The target was an IrrE N-terminal-like domain-containing protein from Bifidobacterium, possibly a single domain of it: MIDIESLAWTWARVVTLPMEVGIQGAFDRDTSTIFLADDLSDVQRSCVLAHEISHAKHRDHGCYGHGSPMERRADMDAARLLINPFEYAAAEVVCDNAIWLARELNVMPYIVHAYREWLYEHPEKANNLCRFDYF

The starting binder was a 121-residue nanobody (VHH): QVQLVESGGALVQPGGSLRLSCAASGFTVRDYFMRWYRQAPGKEREWVAYITAKSGITSYEDSVKGRFTISRDDARNTVYLQMNSLKPEDTAVYYCAKLEIGRSSLDVSSWGQGTQVTVSS

The site comprised a largely hydrophobic patch (target L17, P18, M19 and F35) bordered by acidic E20, D28 and D30, a strand around F27, and a polar region formed by H51, E52, H55, E71 and the D60–H66 loop. The nanobody's CDR1 and CDR2 covered the patch, its framework residues Y37 and W47 met target D30 and T31, and CDR3 reached along the strand into the polar region. Residues are numbered sequentially along each chain, not by an antibody scheme. All structures and effects on binding were computed rather than measured.

## Mutant 1: F33W

In CDR1 of the starting sequence, F33 rested against target F35. Its replacement by tryptophan was predicted to boost binding. W33 kept that contact, reached target L17 and hydrogen-bonded to E20, although binder T52 lost its packing on L17. The indole probably suited this spot by offering both a broader hydrophobic face and an NH for the neighboring carboxylate. This mutant became the parent sequence.

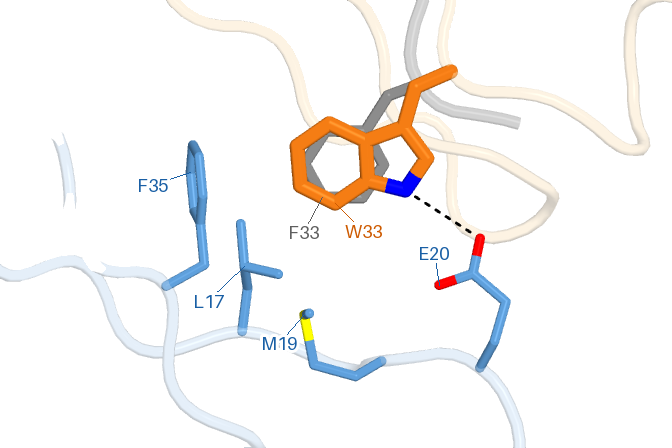
F33W is shown with the old side chain in gray, the new one in orange and target L17, M19, E20 and F35 in blue. Here and below, any dashes link polar atoms that lie close in one sampled model; only those that persist from model to model count as bonds in the text.

## Mutant 2: W33E+S55F

W33 contacted target L17, E20 and F35, while S55 in CDR2 only grazed P18. Mutating both was predicted to diminish binding greatly, and the parent sequence was kept. No reliable bound arrangement emerged. Trading an aromatic ring for a negative charge near target E20 was a plausible cause, but the two mutations were not separated.

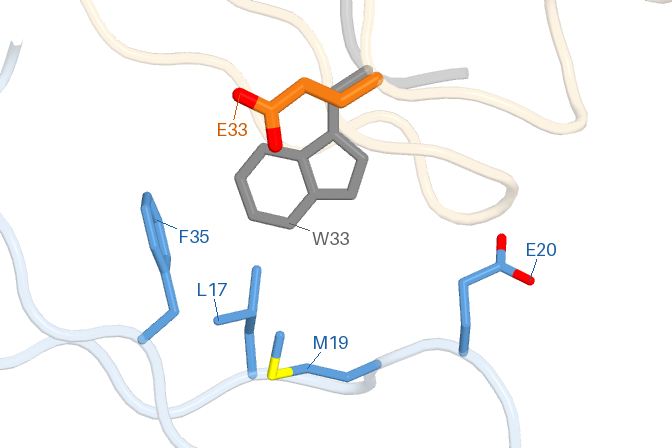
W33E is shown with target L17, M19, E20 and F35.

## Mutant 3: R103L

R103, in CDR3, lay against target H66. Leucine left predicted binding essentially unchanged and was not adopted. L103 touched target H66 and E71, and a hydrogen bond from binder S104 moved from target E52 to H55. The positive charge appeared dispensable despite the acidic surroundings.

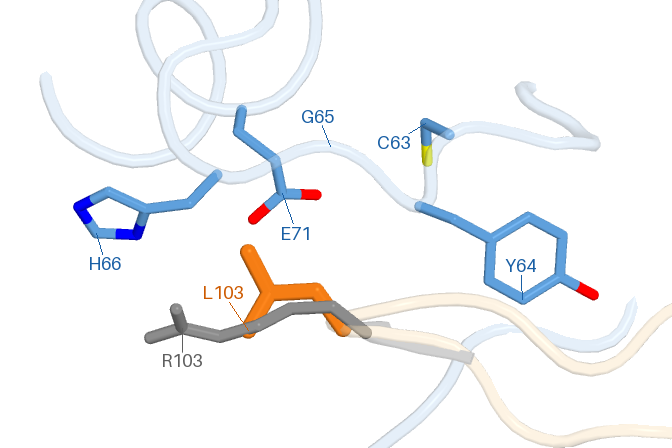
R103L is shown beside target Y64, G65, H66 and E71.

## Mutant 4: S105L+D107Q

In CDR3, S105 touched target Y64, and D107 hydrogen-bonded to the backbone of target G62. The double mutation was predicted to boost binding and entered the parent sequence. L105 settled against target F27, H55 and D60, Q107 preserved the G62 bond, and binder S104 switched from target E52 to H55. Burial of the leucine may have helped, although its effect could not be distinguished from that of removing the charge at 107.

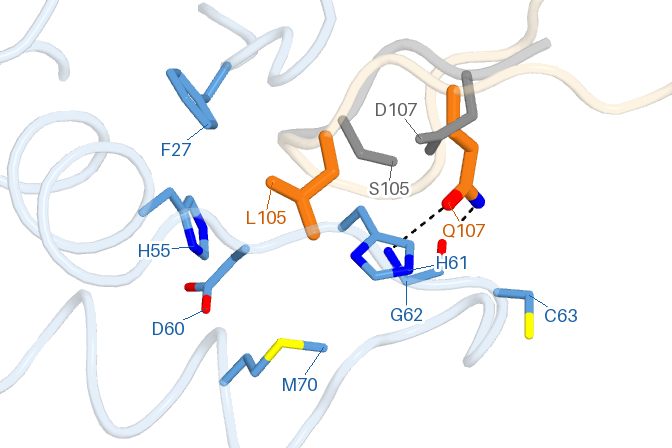
S105L+D107Q is shown with target residues including F27, H55, D60 and G62.

## Mutant 5: T52F

T52 in CDR2 made only glancing contact with target L17. Phenylalanine here was predicted to diminish binding, so threonine stayed. The ring reached target L17 and F35, but binder I57 lost its packing on target P18, and binder Q107 lost its bond to G62. The added bulk may have shifted the nanobody at the expense of existing contacts.

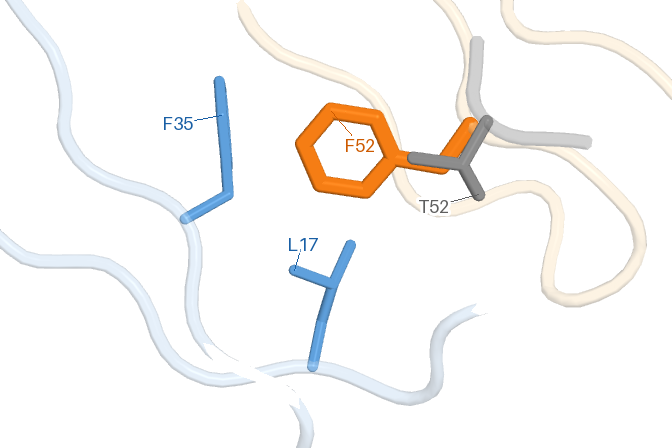
T52F is shown next to target L17 and F35.

## Mutant 6: I57L+L105Q

I57 in CDR2 leaned on target P18, and L105 on target F27, H55 and D60. The prediction for this pair was diminished binding, and neither mutation was retained. L57 moved to target L17, while Q105 kept H55 and bonded to the G62 backbone but gave up F27 and D60. Binder W33, R103 and Q107 also lost interactions. A polar amide may have filled the leucine's place poorly, though I57L could have contributed.

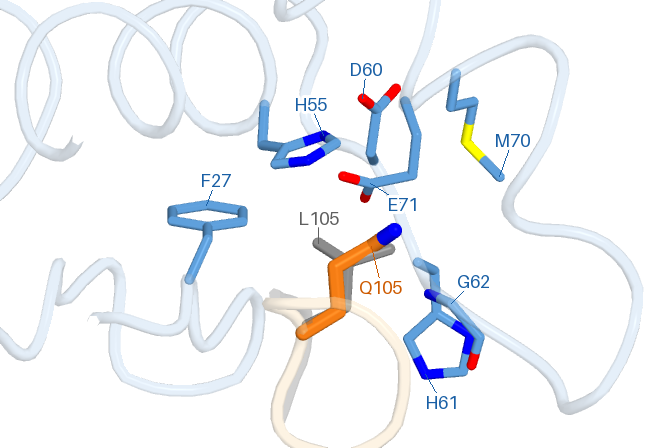
L105Q is shown with target residues including F27, H55, D60 and G62.

## Mutant 7: W33N+L105S

W33 covered target L17, M19 and F35 and bonded to E20, while L105 sat against target F27, H55 and D60. Together, the substitutions were predicted to diminish binding sharply and were discarded. The complex could not be modelled with confidence, perhaps because small polar side chains had replaced hydrophobic ones in two parts of the interface at once.

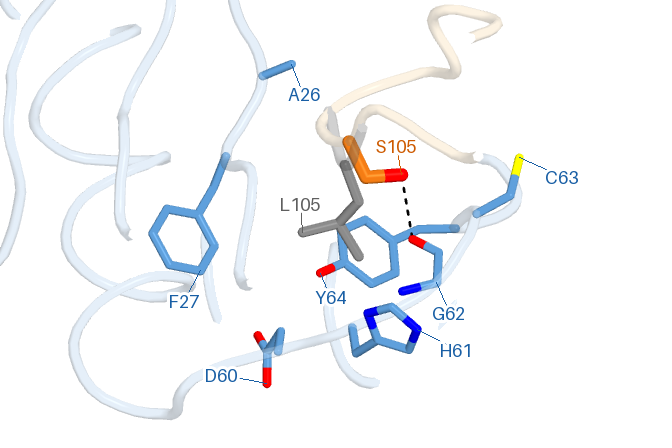
L105S is shown near target F27, D60, H61, G62 and Y64.

## Mutant 8: Y50K

The ring of Y50, in CDR2, lay on target F35. Lysine alone was predicted to diminish binding greatly, and the parent sequence stood. K50 merely brushed target D28, T31, T33 and F35, forming no salt bridge with the aspartate. A flexible, charged chain apparently could not replace the aromatic surface.

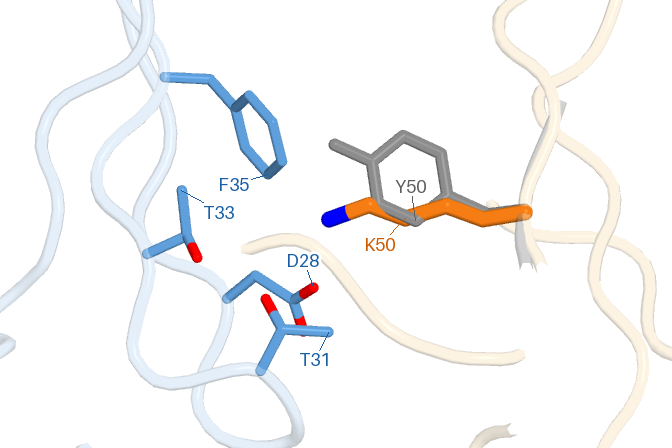
Y50K is shown with target D28, T31, T33 and F35.

## Mutant 9: R103G

In the current parent sequence, R103 touched target H66 and E71. Removing its side chain had little effect on predicted binding, and arginine was kept. G103 made only faint contacts, while binder S104 gained a hydrogen bond to target E52 and binder Q107 reached H61. As with leucine, the result suggested that this side chain added little overall.

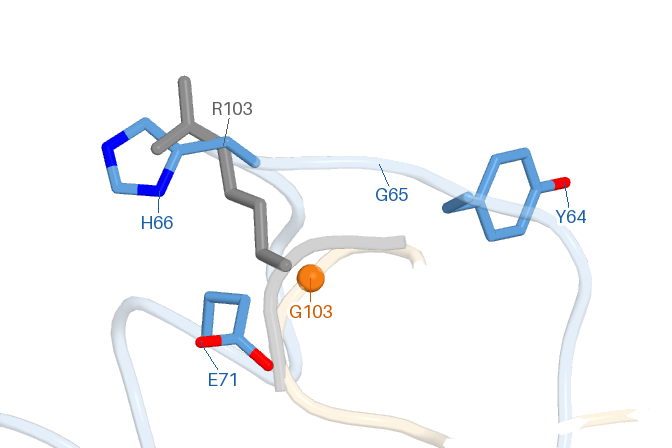
R103G is shown beside target Y64, G65, H66 and E71.

## Mutant 10: R35K+G102A

R35 in CDR1 formed a salt bridge with target D28, and G102 in CDR3 skimmed target I23. This mutant was predicted to diminish binding and was set aside. K35 retained the bridge, but A102 had no stable contact. Despite new interactions at binder R103 and S104, L106 came away from target F35 and Q107 lost its G62 bond. Either lysine's different geometry or reduced loop flexibility without glycine could have been responsible.

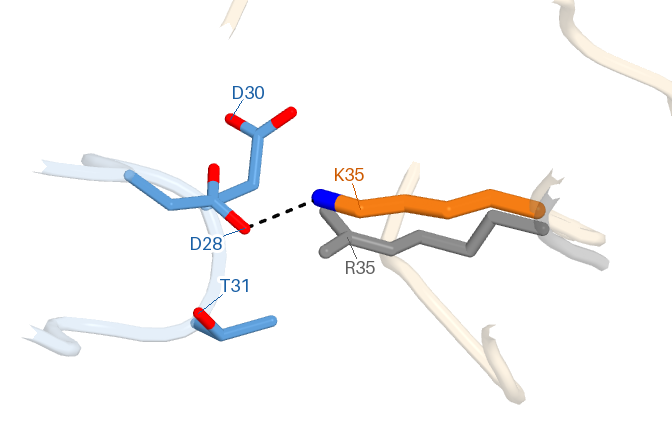
R35K is shown with target D28, D30 and T31.

## Mutant 11: W33Y+L106T

W33 engaged target L17, M19, E20 and F35. L106, in CDR3, touched target D28 and F35 and shared a backbone hydrogen bond with F27. Changing both was predicted to diminish binding, so the parent sequence was retained. Y33 held only target F35, whereas T106 left F35 and added hydrogen bonds to D28 and the G62 backbone. Contacts also shifted elsewhere. The new polar bonds seemingly did not repay the hydrophobic packing lost across the two positions.

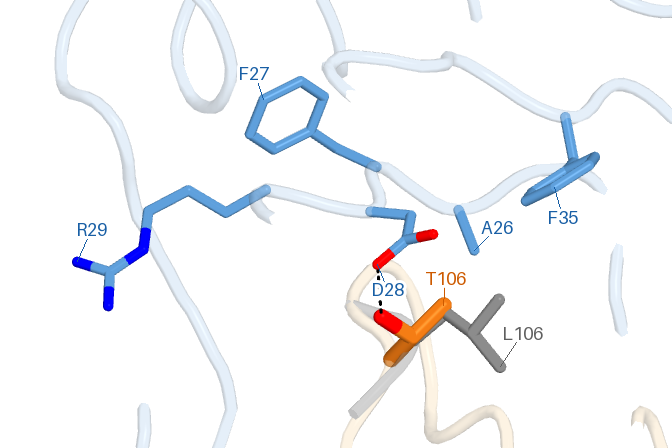
L106T is shown with target A26, F27, D28, R29 and F35.

## Mutant 12: S104D

S104 hydrogen-bonded to target H51, H55 and E71, and its backbone paired with that of F27. Aspartate was predicted to leave binding about the same and was not carried forward. D104 preserved the backbone and histidine bonds but sat close to target E52 and E71. Favorable pairing with the histidines may have offset repulsion from these glutamates.

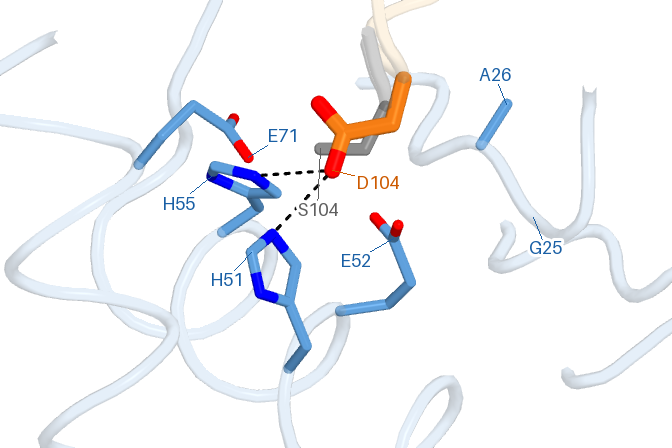
S104D is shown among target H51, E52, H55 and E71.

## Mutant 13: R35N+L106V

Both original residues met target D28, R35 through its salt bridge and L106 through packing that extended to F35. The combination was predicted to diminish binding severely and was dropped. N35 had no lasting contact, and V106 stayed on target F27 and D28 without reaching F35. Binder I101 and Q107 also lost interactions. Loss of the charge pair and the shorter hydrophobic reach may both have mattered.

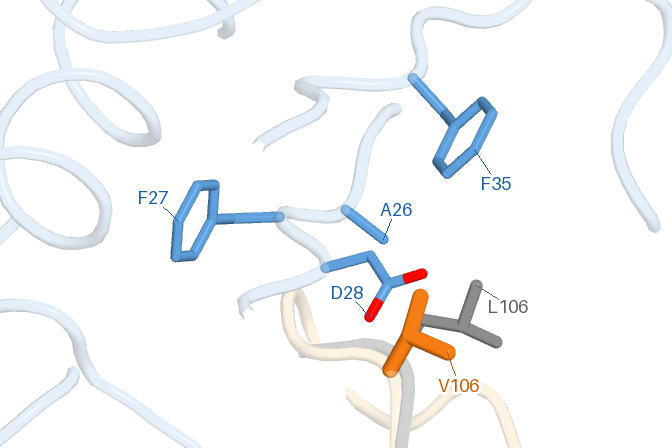
L106V is shown alongside target A26, F27, D28 and F35.

## Mutant 14: I57V+Q107D

I57 rested on target P18, and Q107 bonded to the backbone of target G62. These mutations, the second restoring the starting residue, were predicted to boost binding and defined a new parent sequence. V57 only grazed target L17 and P18. D107 kept the G62 bond and added one to target H61, which may have outweighed its proximity to negatively charged D30. Neither mutation was tested alone, so the gain belonged to the pair.

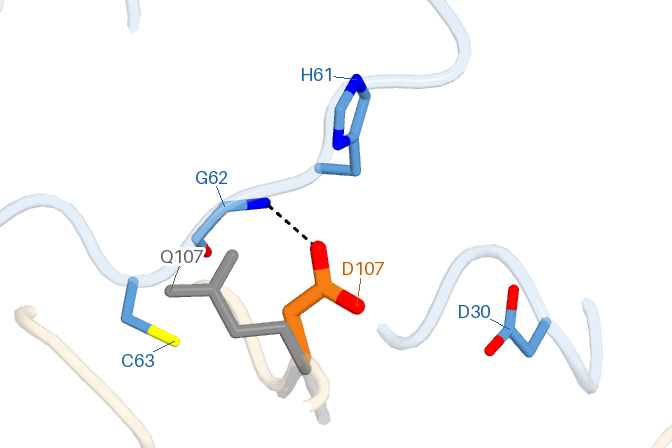
Q107D is shown with target D30, H61, G62 and C63.

## Mutant 15: V57K

V57 made light contact with target L17 and P18. With lysine in its place, predicted binding held steady, and valine remained. K57 lay against target P18, presumably using its aliphatic stem while leaving the charge in solvent.

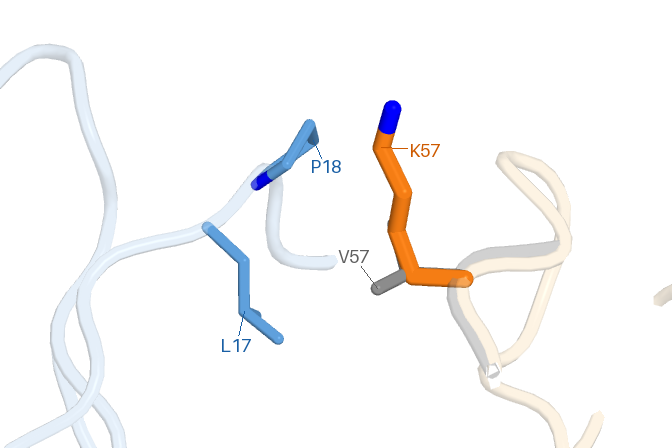
V57K is shown next to target L17 and P18.

## Mutant 16: L106K

L106 bonded to the backbone of target F27, with its side chain against D28 and F35. Lysine was predicted to diminish binding and was rejected. K106 retained the backbone bond and formed a salt bridge with target E20, but no longer packed against D28 or F35. This single mutation suggested that nonpolar packing was worth more here than an added charge pair.

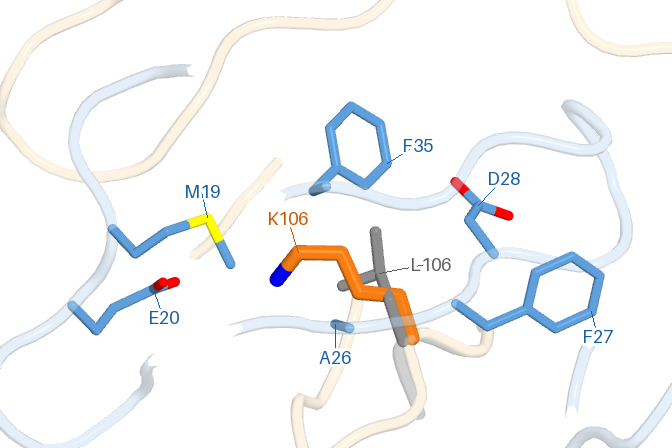
L106K is shown with target residues including E20, F27, D28 and F35.

## Mutant 17: S55V

S55 sat against target P18 in this parent sequence. No appreciable change in binding was predicted for valine, so serine was kept. V55 touched the same proline and nothing new, probably leaving little extra surface to bury.

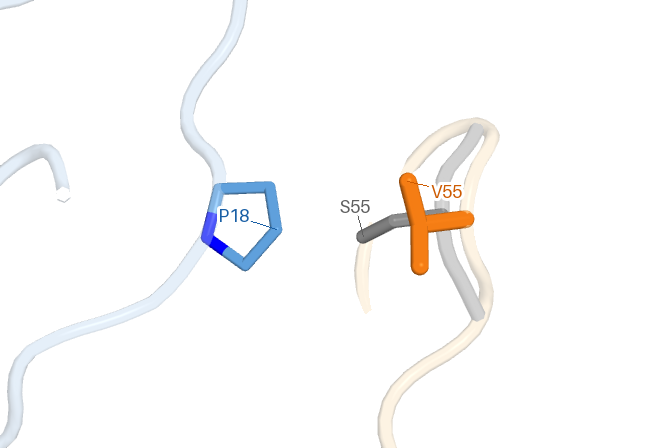
S55V is shown beside target P18.

## Mutant 18: Y50W

Y50 contacted target T31 and F35. Tryptophan was predicted to be roughly neutral for binding and was not adopted. W50 kept target F35 and exchanged T31 for L17. Taken with Y50K, this suggested that an aromatic face mattered more than the particular ring.

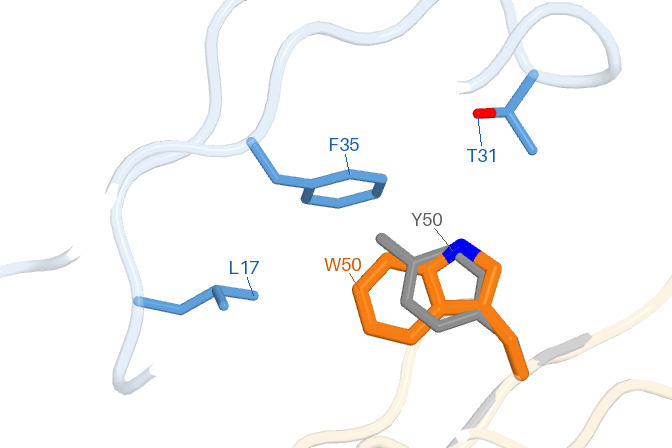
Y50W is shown with target L17, T31 and F35.

## Final design and preferences of the target

Mutant 14 ranked best overall and differed from the start by F33W+I57V+S105L. Its interface was modelled with confidence, and its predicted binding was far better than that of the starting nanobody.

Its sequence was: QVQLVESGGALVQPGGSLRLSCAASGFTVRDYWMRWYRQAPGKEREWVAYITAKSGVTSYEDSVKGRFTISRDDARNTVYLQMNSLKPEDTAVYYCAKLEIGRSLLDVSSWGQGTQVTVSS

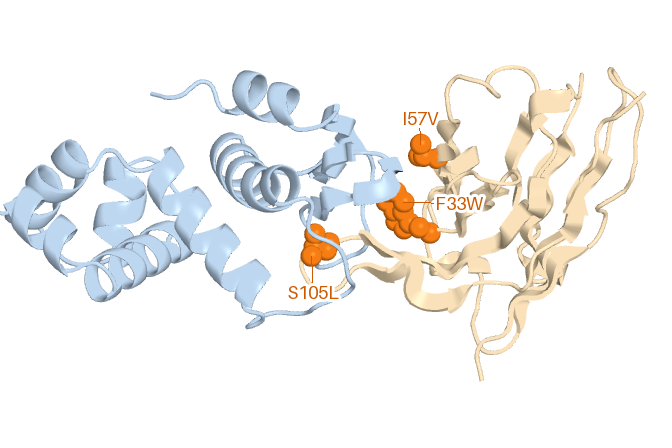
The final complex is shown with the target in pale blue, the binder in pale orange and the side chains of F33W+I57V+S105L as orange spheres.

On the hydrophobic patch, the predictions favored large nonpolar side chains. These were tryptophan at binder position 33, spanning target L17, M19 and F35 while bonding to E20, tyrosine or tryptophan at binder position 50, and leucine at 106, with the latter two positions also meeting target F35. Alongside them, binder R35 paired with target D28, although it was only ever varied together with another residue. Framework Y37 and W47 held target D30 and T31 and were not tested.

In CDR3, the favored arrangement joined the backbones of binder residues 104 and 106 to target F27, with serine or aspartate at 104 bonding to target H51 and H55. The best design also placed L105 against target F27 and H55 and used D107 to bond with target H61 and G62, though the evidence for both came from double mutants. Binder positions 55, 57 and 103 tolerated the single substitutions tried, even though R103 formed salt bridges with target E71 and D75 in the final model.

The predictions argued against lysine at binder position 50 or 106 and a bulky ring at 52. Less directly, they disfavored smaller polar residues at 33 and 105 and loss of the positive charge at 35. Where hydrophobic packing was given up, new hydrogen bonds or salt bridges generally did not restore predicted binding.